Student: The target is a glutaredoxin family protein from Bacillaceae: MKEQSIIVYSQPGCPPCSFVKELLSSQSLSFIEKDIKKDPAARKELIEKYKAMSTPVVLIGDQVLYSSDIGKLLEVIESSKKKDTY

The starting binder is an antibody Fv, numbered sequentially along each chain: VH: EVQLVQSGAEVKKPGESLKISCKGSGYSSDFDFIGWVRQMPGKGLEWMGIIFPDDGIIRYSPSFQGQVTISADKSITTAYLQWSSLKASDTAMYYCARLHFNPSKDSKKPWGQGTLVTVSS VL: DIVMTQTPLSSPVTLGQPASISCRSSQSLDSLFGFIGFSWLQQRPGQPPRLLIYKASNPASGVPDRFSGSGAGTDFTLKISRVEAEDVGVYYCMQSVFFPPTFGGGTKVEIK

This is the structural model for those sequences.
Amino acid sequence: MKEQSIIVYSQPGCPPCSFVKELLSSQSLSFIEKDIKKDPAARKELIEKYKAMSTPVVLIGDQVLYSSDIGKLLEVIESSKKKDTY
Amino acid sequence: EVQLVQSGAEVKKPGESLKISCKGSGYSSDFDFIGWVRQMPGKGLEWMGIIFPDDGIIRYSPSFQGQVTISADKSITTAYLQWSSLKASDTAMYYCARLHFNPSKDSKKPWGQGTLVTVSS
Amino acid sequence: DIVMTQTPLSSPVTLGQPASISCRSSQSLDSLFGFIGFSWLQQRPGQPPRLLIYKASNPASGVPDRFSGSGAGTDFTLKISRVEAEDVGVYYCMQSVFFPPTFGGGTKVEIK
């Protein structure tokens, strides 16, 4: 079984951030949380590398999801699992 | 409610330096960015750059990189926009505004009252 | 950079009649649960911009009921159901999802 790396850029008091983390947990997917209020390096990555202006941002393998809807997130998760089937 | 208060209007000659300010009336972690917006006479709005005061991270829009310096003093909740050598084409209204990463705070995007900069010989 | 394209550039309207302003982004601005980093700003003559609509459809505090916003993805609309004299000014759309934040070119609403 092969897992895609998942990183969630989040912050406290952010309902869509909480939803994404709960969704990933409900799918039994582990992820690394980067809290942009506590982690200046994560804030810099979000601004400079991903050019984002809001949280959440979700990295799944080589995919970057910017404040995306639940259907798009589920679709990317499903695609990532299919790559590892065999 | 949070307000942004800018320094007063400036009349300058080409080649002179200038530093204008934008002071917040209250600091809140809900306001992650302070940005500067230029409005040339009769024209639309354009972002010049932003600063995240907690870390001093600065990002300039490409056409303003090297043209101005953005800075902040978080101890007095003040952001600055600075020119080392003004040009007549810098004549414009300059606004500051706050933005944030948290989408639940979108309703809180205060704007400063503007600072008119006039550069003429 | 995300390009925000507004139409029309000018909207002369008769008092009491509706106005409609469109804004299209070069990239989807969609977000989970309607947290869309898309705003409408109003700039009355001689005044700074002020927030009118946030999250594409939410009126800011003190905004009259005649203003409404709609849209998702790349297509957004601001409507004024009955234009009043105080509504004269320039309206800008803005995205704040991707750095740098970007504005539309503006739409001038004026009374004819």

Where do they meet?

Tutor: I'll mark binder residues VH or VL and leave target residues without a chain label. VH Phe101, in CDR-H3, lies in a hydrophobic patch formed by Ile36, Leu46, Ile47 and Met53. CDR-H2 faces a helix bearing Arg43, Lys44 and Glu48. CDR-L1 covers Pro16, Phe19 and Ile70, while CDR-L3 touches Tyr66 and hydrogen-bonds to the backbone of Lys51 and Met53. All the structures and binding effects here are computed, and only experiments could confirm them.

Student: What does the first step, VH Phe101Trp/Asn102Thr with VL Phe99Asp, do?

Tutor: Predicted affinity is about unchanged, so the start remains the working design. VH Trp101 occupies the same patch and reaches Ala52, but loses a backbone hydrogen bond to Thr55. VH Thr102 bonds to Gln11 instead of Gly13. VL Asp99 keeps Met53 while giving up its packing and backbone bond with Lys51.

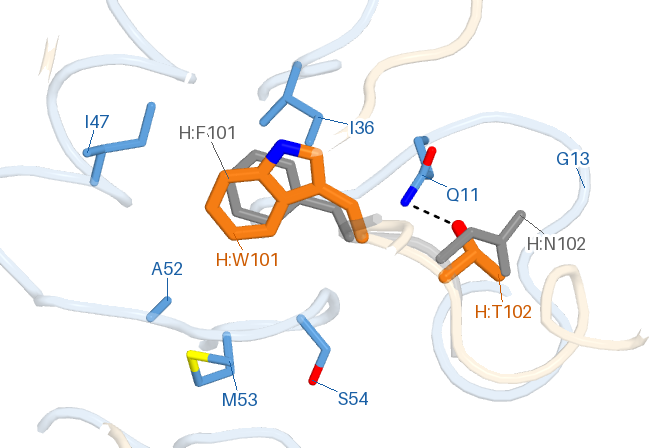
VH Phe101Trp/Asn102Thr near Gln11, Ile47 and Met53, with old side chains gray, new ones orange and target residues blue. Dashes in these pictures mark polar contacts in a single prediction; only those that persist from model to model count as bonds in the text.

Student: And VH Leu99Arg/Asn102Asp with VL Phe33Leu?

Tutor: The set is predicted to be tolerated, without a gain, and is not kept. VH Arg99 finds no stable partner, and VH Asp102 retains Cys14 but lets go of Gln11 and Gly13. VL Leu33 still covers Phe19 and adds Pro16, suggesting that this nonpolar surface doesn't require an aromatic partner.

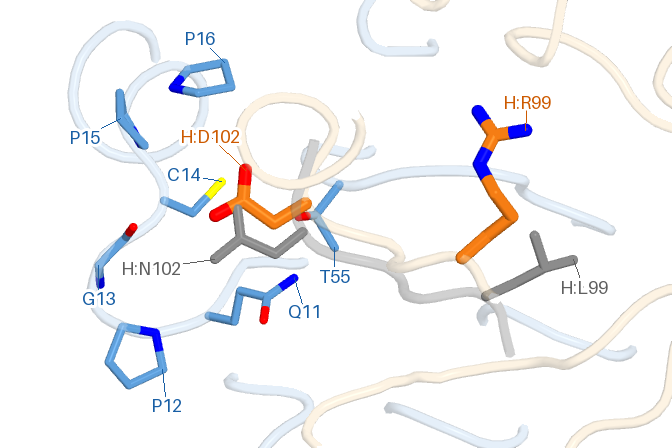
VH Leu99Arg/Asn102Asp with target residues Gln11 through Pro16 and Thr55.

Student: How about VH Ser104Gln with VL Ser31Asp/Leu32Phe?

Tutor: It ties in silico, so the start stays. The larger VL Phe32 extends from Ile70 to Phe19 and Gly71, and VH Gln104 rests against Pro15. However, hydrogen bonds from VL position 31 to Ser67 and from VH Phe101 to Thr55 disappear, perhaps offsetting the extra packing.

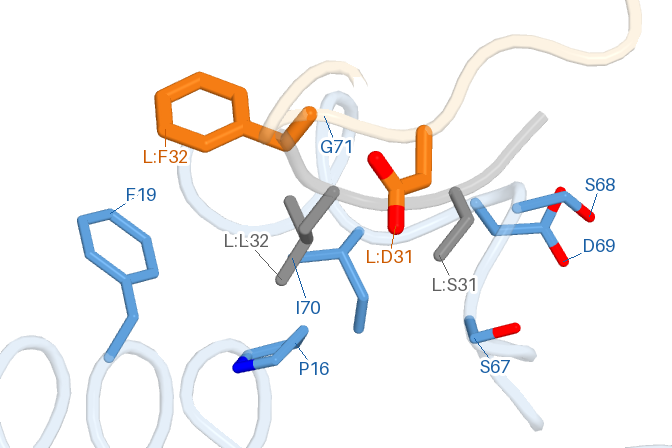
VL Ser31Asp/Leu32Phe beside Phe19, Ser67, Ile70 and Gly71.

Student: What happens with VH Ser29Gly and VL Phe33Tyr/Ser96Asp?

Tutor: Predicted affinity holds level, and none is carried forward. VL Tyr33 keeps a ring against Phe19 and also meets Pro16. The other two positions remain peripheral, with VH Gly29 only grazing Lys37 and VL Asp96 grazing Met53.

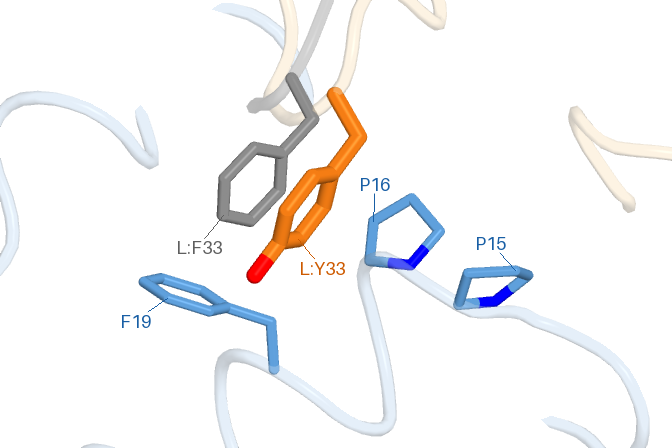
VL Phe33Tyr beside Pro15, Pro16 and Phe19.

Student: And VH Phe33Leu/Ile57Trp with VL Val97Leu?

Tutor: Predicted affinity rises, and this becomes the working design. VH Trp57 spans Lys44, Ile47 and Glu48, where isoleucine reaches only the first two. A broad indole can lie across the carbon stems of such charged residues. Nearby, VH Asp55 gains a salt bridge to Lys44. VH Leu33 loses Ile47, while VL Leu97 preserves the backbone bond to Met53. Since the three mutations arrive together, none can take sole credit.

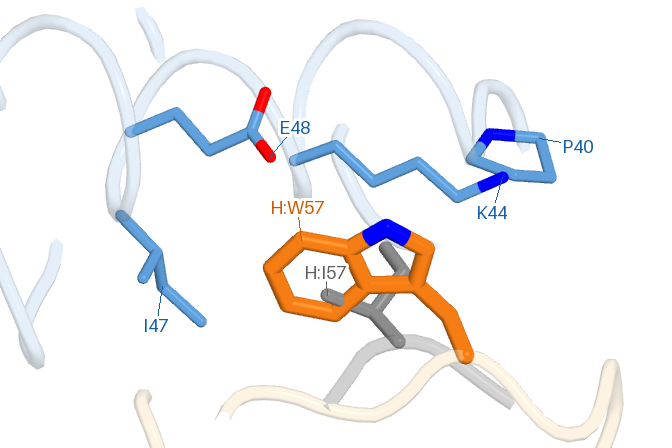
VH Ile57Trp beside Lys44, Ile47 and Glu48.

Student: What does VL Phe98Val do on that background?

Tutor: It is predicted to be damaging and is dropped. The phenylalanine in CDR-L3 leans on Tyr66, whereas valine merely brushes Lys51 and Met53. The shorter side chain probably cannot replace that aromatic contact. VH Phe101 also loses a hydrogen bond to Ser54.

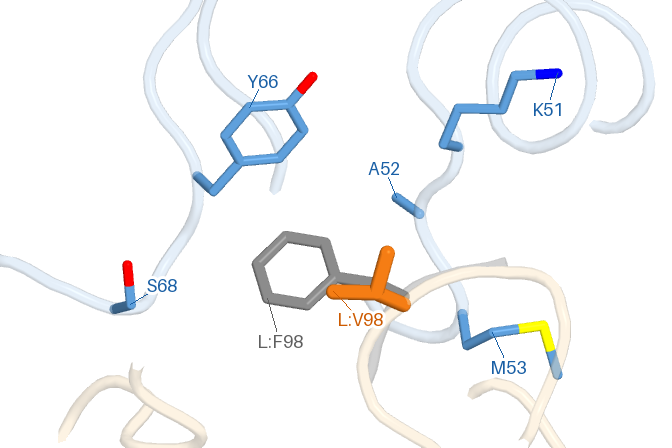
VL Phe98Val with Lys51, Met53 and Tyr66.

Student: And VH Phe101Leu?

Tutor: This is a better predicted binder, and it becomes the working design. Leucine keeps Ile36, Ile47 and Met53, along with the backbone's hydrogen bonds to Gln11 and Thr55. It gives up Leu46 and Ser54 but meets Arg43, and VH Pro103 now reaches Cys14. A smaller hydrophobic side chain may let CDR-H3 settle more comfortably.

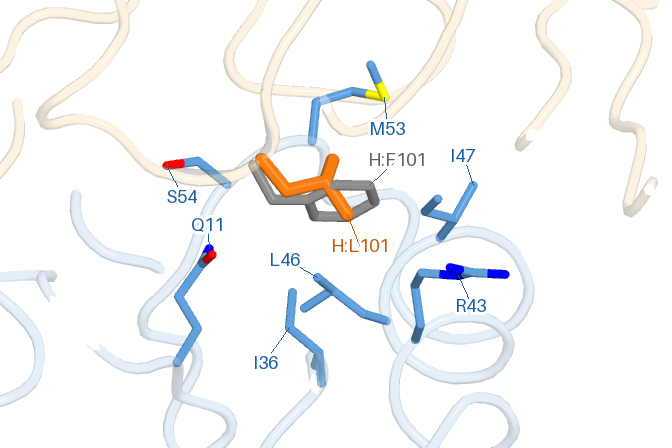
VH Phe101Leu among Ile36, Arg43, Leu46, Ile47 and Met53.

Student: What about VH Trp57Ile with VL Phe33Leu/Phe99Met?

Tutor: Predicted binding is much the same, so the working design stands. VH Ile57 here reaches the same three helix residues as tryptophan, a reason for caution about crediting the indole earlier. VL Leu33 holds Pro15 and Phe19 but loses Pro16. VL Met99 still lies against Lys51 and Met53, though without the Ile47 contact or the backbone bond to Lys51.

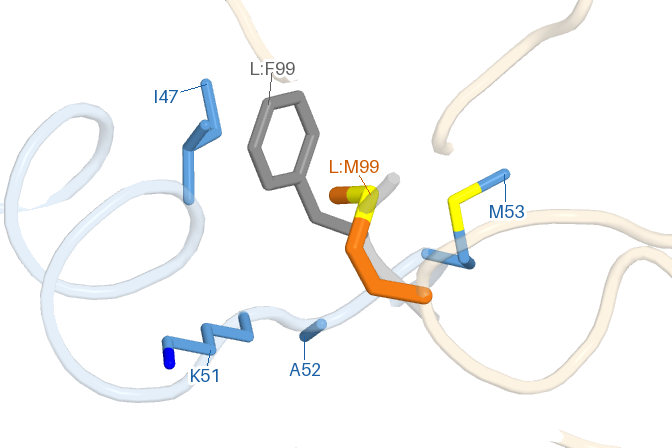
VL Phe99Met beside Ile47, Lys51 and Met53.

Student: How does VH Phe52Pro/Ser104Arg with VL Leu32Asp fare?

Tutor: It underperforms in silico and is set aside. VH Pro52 lacks the ring that covers Arg43 and Ile47. VH Arg104 trades a hydrogen bond to Gly13 for contact with Pro15. VL Asp32 bonds to the Gly71 backbone, but leaves Pro16 and puts a charge against nonpolar Ile70. Any of these could contribute.

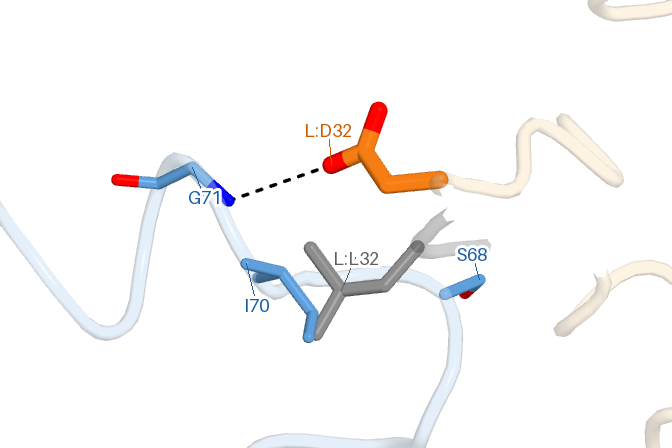
VL Leu32Asp near Ser68, Ile70 and Gly71, with the old binder overlaid on the new pose.

Student: And VL Leu29Phe?

Tutor: The mutation is predicted to be advantageous and joins the working design. Its own contacts don't explain why, since either side chain only skims Ser68. Next door, however, VL Asp30 gains packing against Ser68 and a hydrogen bond to the Gly71 backbone, while VH Asn102 adds one to Pro12. The ring may act indirectly by adjusting the shape of CDR-L1.

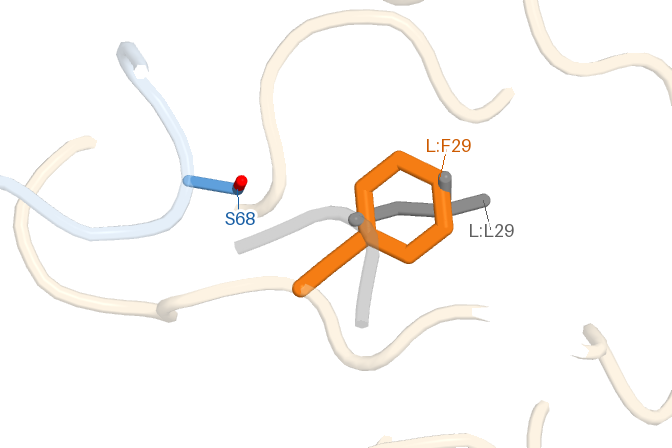
VL Leu29Phe with Ser68.

Student: What follows from VH Leu33Trp?

Tutor: Predicted affinity falls, so leucine stays. Leucine at this CDR-H1 position hardly reaches Met53, and tryptophan does gain Ile47. But Arg43 loses its salt bridge with VH Asp54 and its contact with VH Leu101, and the bond from VH Asn102 to Pro12 goes too. The added bulk may displace its neighbours.

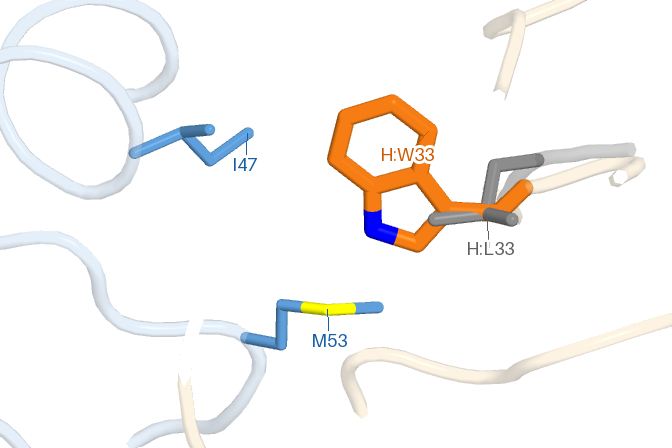
VH Leu33Trp beside Ile47 and Met53.

Student: And VH Trp57Val/Leu101Phe/Asn102Asp?

Tutor: That is a poorer predicted binder, and it is not kept. VH Val57 has no lasting hold on Lys44, Ile47 or Glu48. VH Asp102 loses the bonds to the Pro12 and Gly13 backbone, plausibly because a carboxylate cannot donate hydrogen bonds as an amide can. VH Leu101Phe also reverses an earlier favorable mutation, so the blame can't be apportioned.

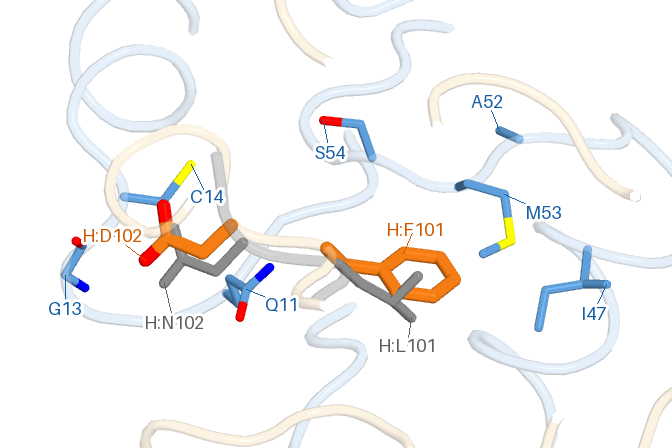
VH Leu101Phe/Asn102Asp near Gln11, Gly13, Ile47 and Met53.

Student: What does VH Asp54Glu do?

Tutor: It is neutral in silico, and aspartate is retained. Glutamate has the same charge on a longer arm, yet loses the salt bridge to Arg43. VH Asp55 also pairs with that arginine, which may cushion the loss.

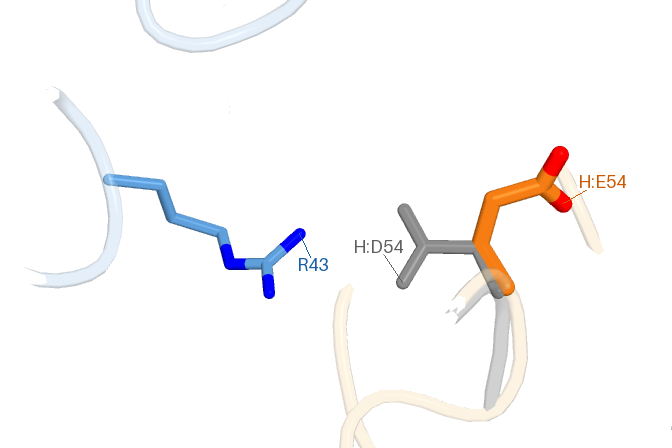
VH Asp54Glu with Arg43.

Student: And VH His100Leu?

Tutor: Predicted affinity falls, so histidine remains. Both residues make only glancing contact with Met53, so direct contacts explain little. Neighbouring VH Leu101 does lose Ile47, hinting that the histidine helps position CDR-H3.

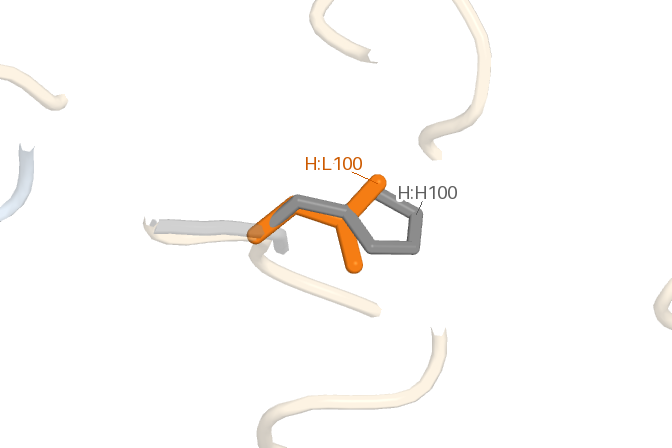
VH His100Leu, with no target residue near enough to be drawn.

Student: How about VL Asp30Thr?

Tutor: It is predicted to be tolerated, but brings no advantage and isn't adopted. Threonine gives up the hydrogen bonds to Ser68 and Gly71. The rest of CDR-L1 may compensate, as VL Ser31 bonds to the Ser67 backbone and VL Leu32 meets Gly71.

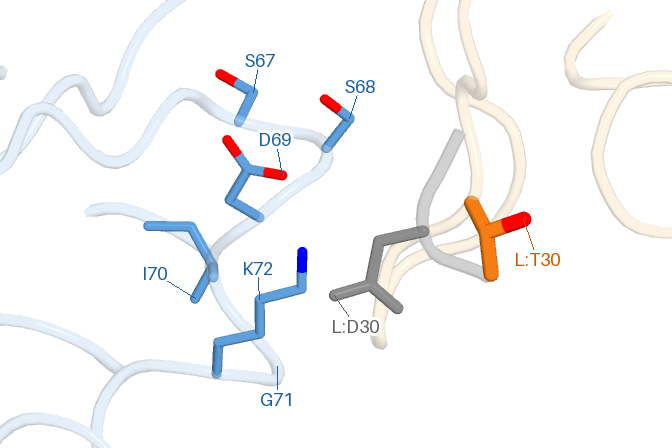
VL Asp30Thr beside the target stretch from Ser67 to Lys72.

Student: And VL Phe99Pro?

Tutor: It underperforms the working design in silico and is discarded. Proline still touches Ile47, Lys51 and Met53 and adds Ala52, but it has no amide hydrogen, and the backbone bond to Lys51 disappears. That is unlikely to be the whole story, since the tolerated sets with aspartate or methionine here also lose that bond. Proline's rigid ring may additionally strain CDR-L3.

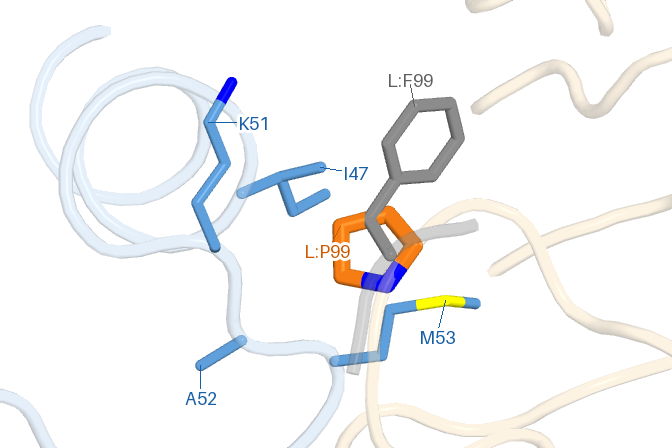
VL Phe99Pro beside Ile47, Lys51, Ala52 and Met53.

Student: What happens with VL Ser28Gly?

Tutor: Predicted affinity hardly moves, and serine stays. Either residue sits at the edge of the interface, scarcely reaching Ser68, so there seems little to lose directly. Elsewhere, VL Asp30 gains a bond to the Ile70 backbone and VH Leu101 slips off Ile47.

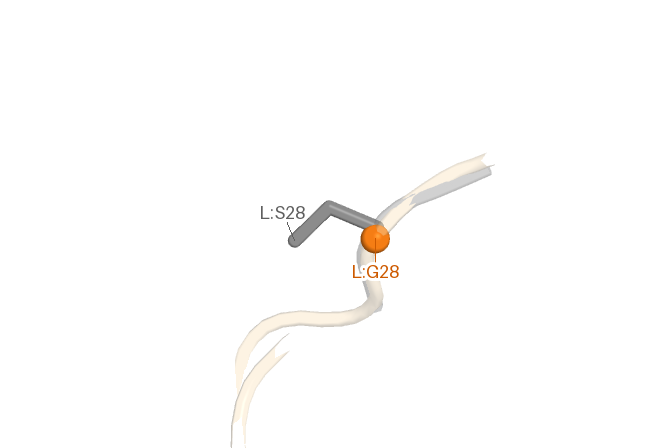
VL Ser28Gly, with no target residue close enough to appear.

Student: And VL Asp30Ser?

Tutor: It is a comparable predicted binder, leaving the working design unchanged. As with threonine, the bonds to Ser68 and Gly71 vanish while VL Ser31 picks up Ser67. CDR-L1 appears to have more than one way of holding this stretch.

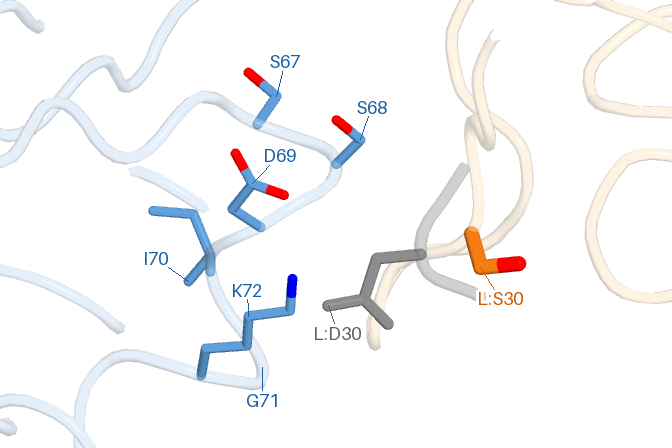
VL Asp30Ser near Ser67, Ser68, Asp69 and Gly71.

Student: Which design comes out best overall?

Tutor: The one carrying VH Phe33Leu/Ile57Trp/Phe101Leu and VL Leu29Phe/Val97Leu. It is a far better predicted binder than the start, and its interface is modelled with confidence.

Its sequence is: VH: EVQLVQSGAEVKKPGESLKISCKGSGYSSDFDLIGWVRQMPGKGLEWMGIIFPDDGWIRYSPSFQGQVTISADKSITTAYLQWSSLKASDTAMYYCARLHLNPSKDSKKPWGQGTLVTVSS VL: DIVMTQTPLSSPVTLGQPASISCRSSQSFDSLFGFIGFSWLQQRPGQPPRLLIYKASNPASGVPDRFSGSGAGTDFTLKISRVEAEDVGVYYCMQSLFFPPTFGGGTKVEIK

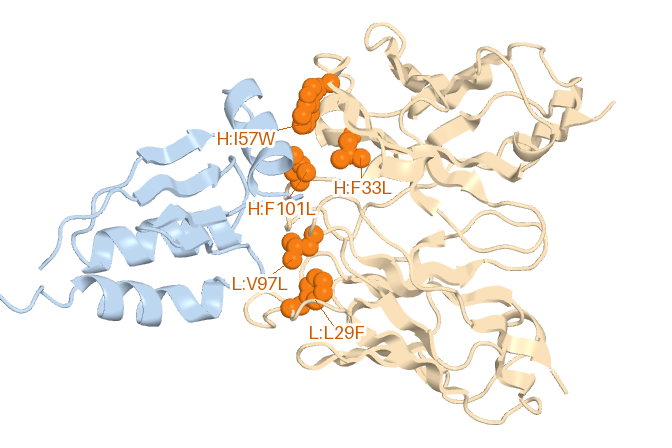
The whole final complex, with the target pale blue, the binder pale orange and side chains that differ from the start as orange spheres.

Student: So what does this target want from a binder?

Tutor: The predictions favor hydrophobic cover over Ile36, Ile47 and Met53, with leucine preferred to phenylalanine at VH 101. Backbone hydrogen bonds frame that patch, from VH Leu101 to Thr55 and VL Leu97 to Met53, while the VH Asn102 amide engages Pro12 and Gly13. Along the helix, the favored design uses VH Phe52 and a large nonpolar residue at VH 57, with VH Asp54 and VH Asp55 facing Arg43, and VH Arg59 facing Glu48.

On the VL side, the predictions favor phenylalanine at 98 against Tyr66, and nonpolar side chains at 32 and 33 over Pro16, Phe19 and Ile70. They also favor VL Phe29 and VH His100, although neither makes much contact. VL 28, VL 30 and VH 54 accept the substitutions tried.

They argue against tryptophan at VH 33, leucine at VH 100, valine at VL 98 and proline at VL 99. Proline at VH 52, valine at VH 57, arginine at VH 104 and aspartate at VL 32 are also suspect, though each appears only alongside other mutations.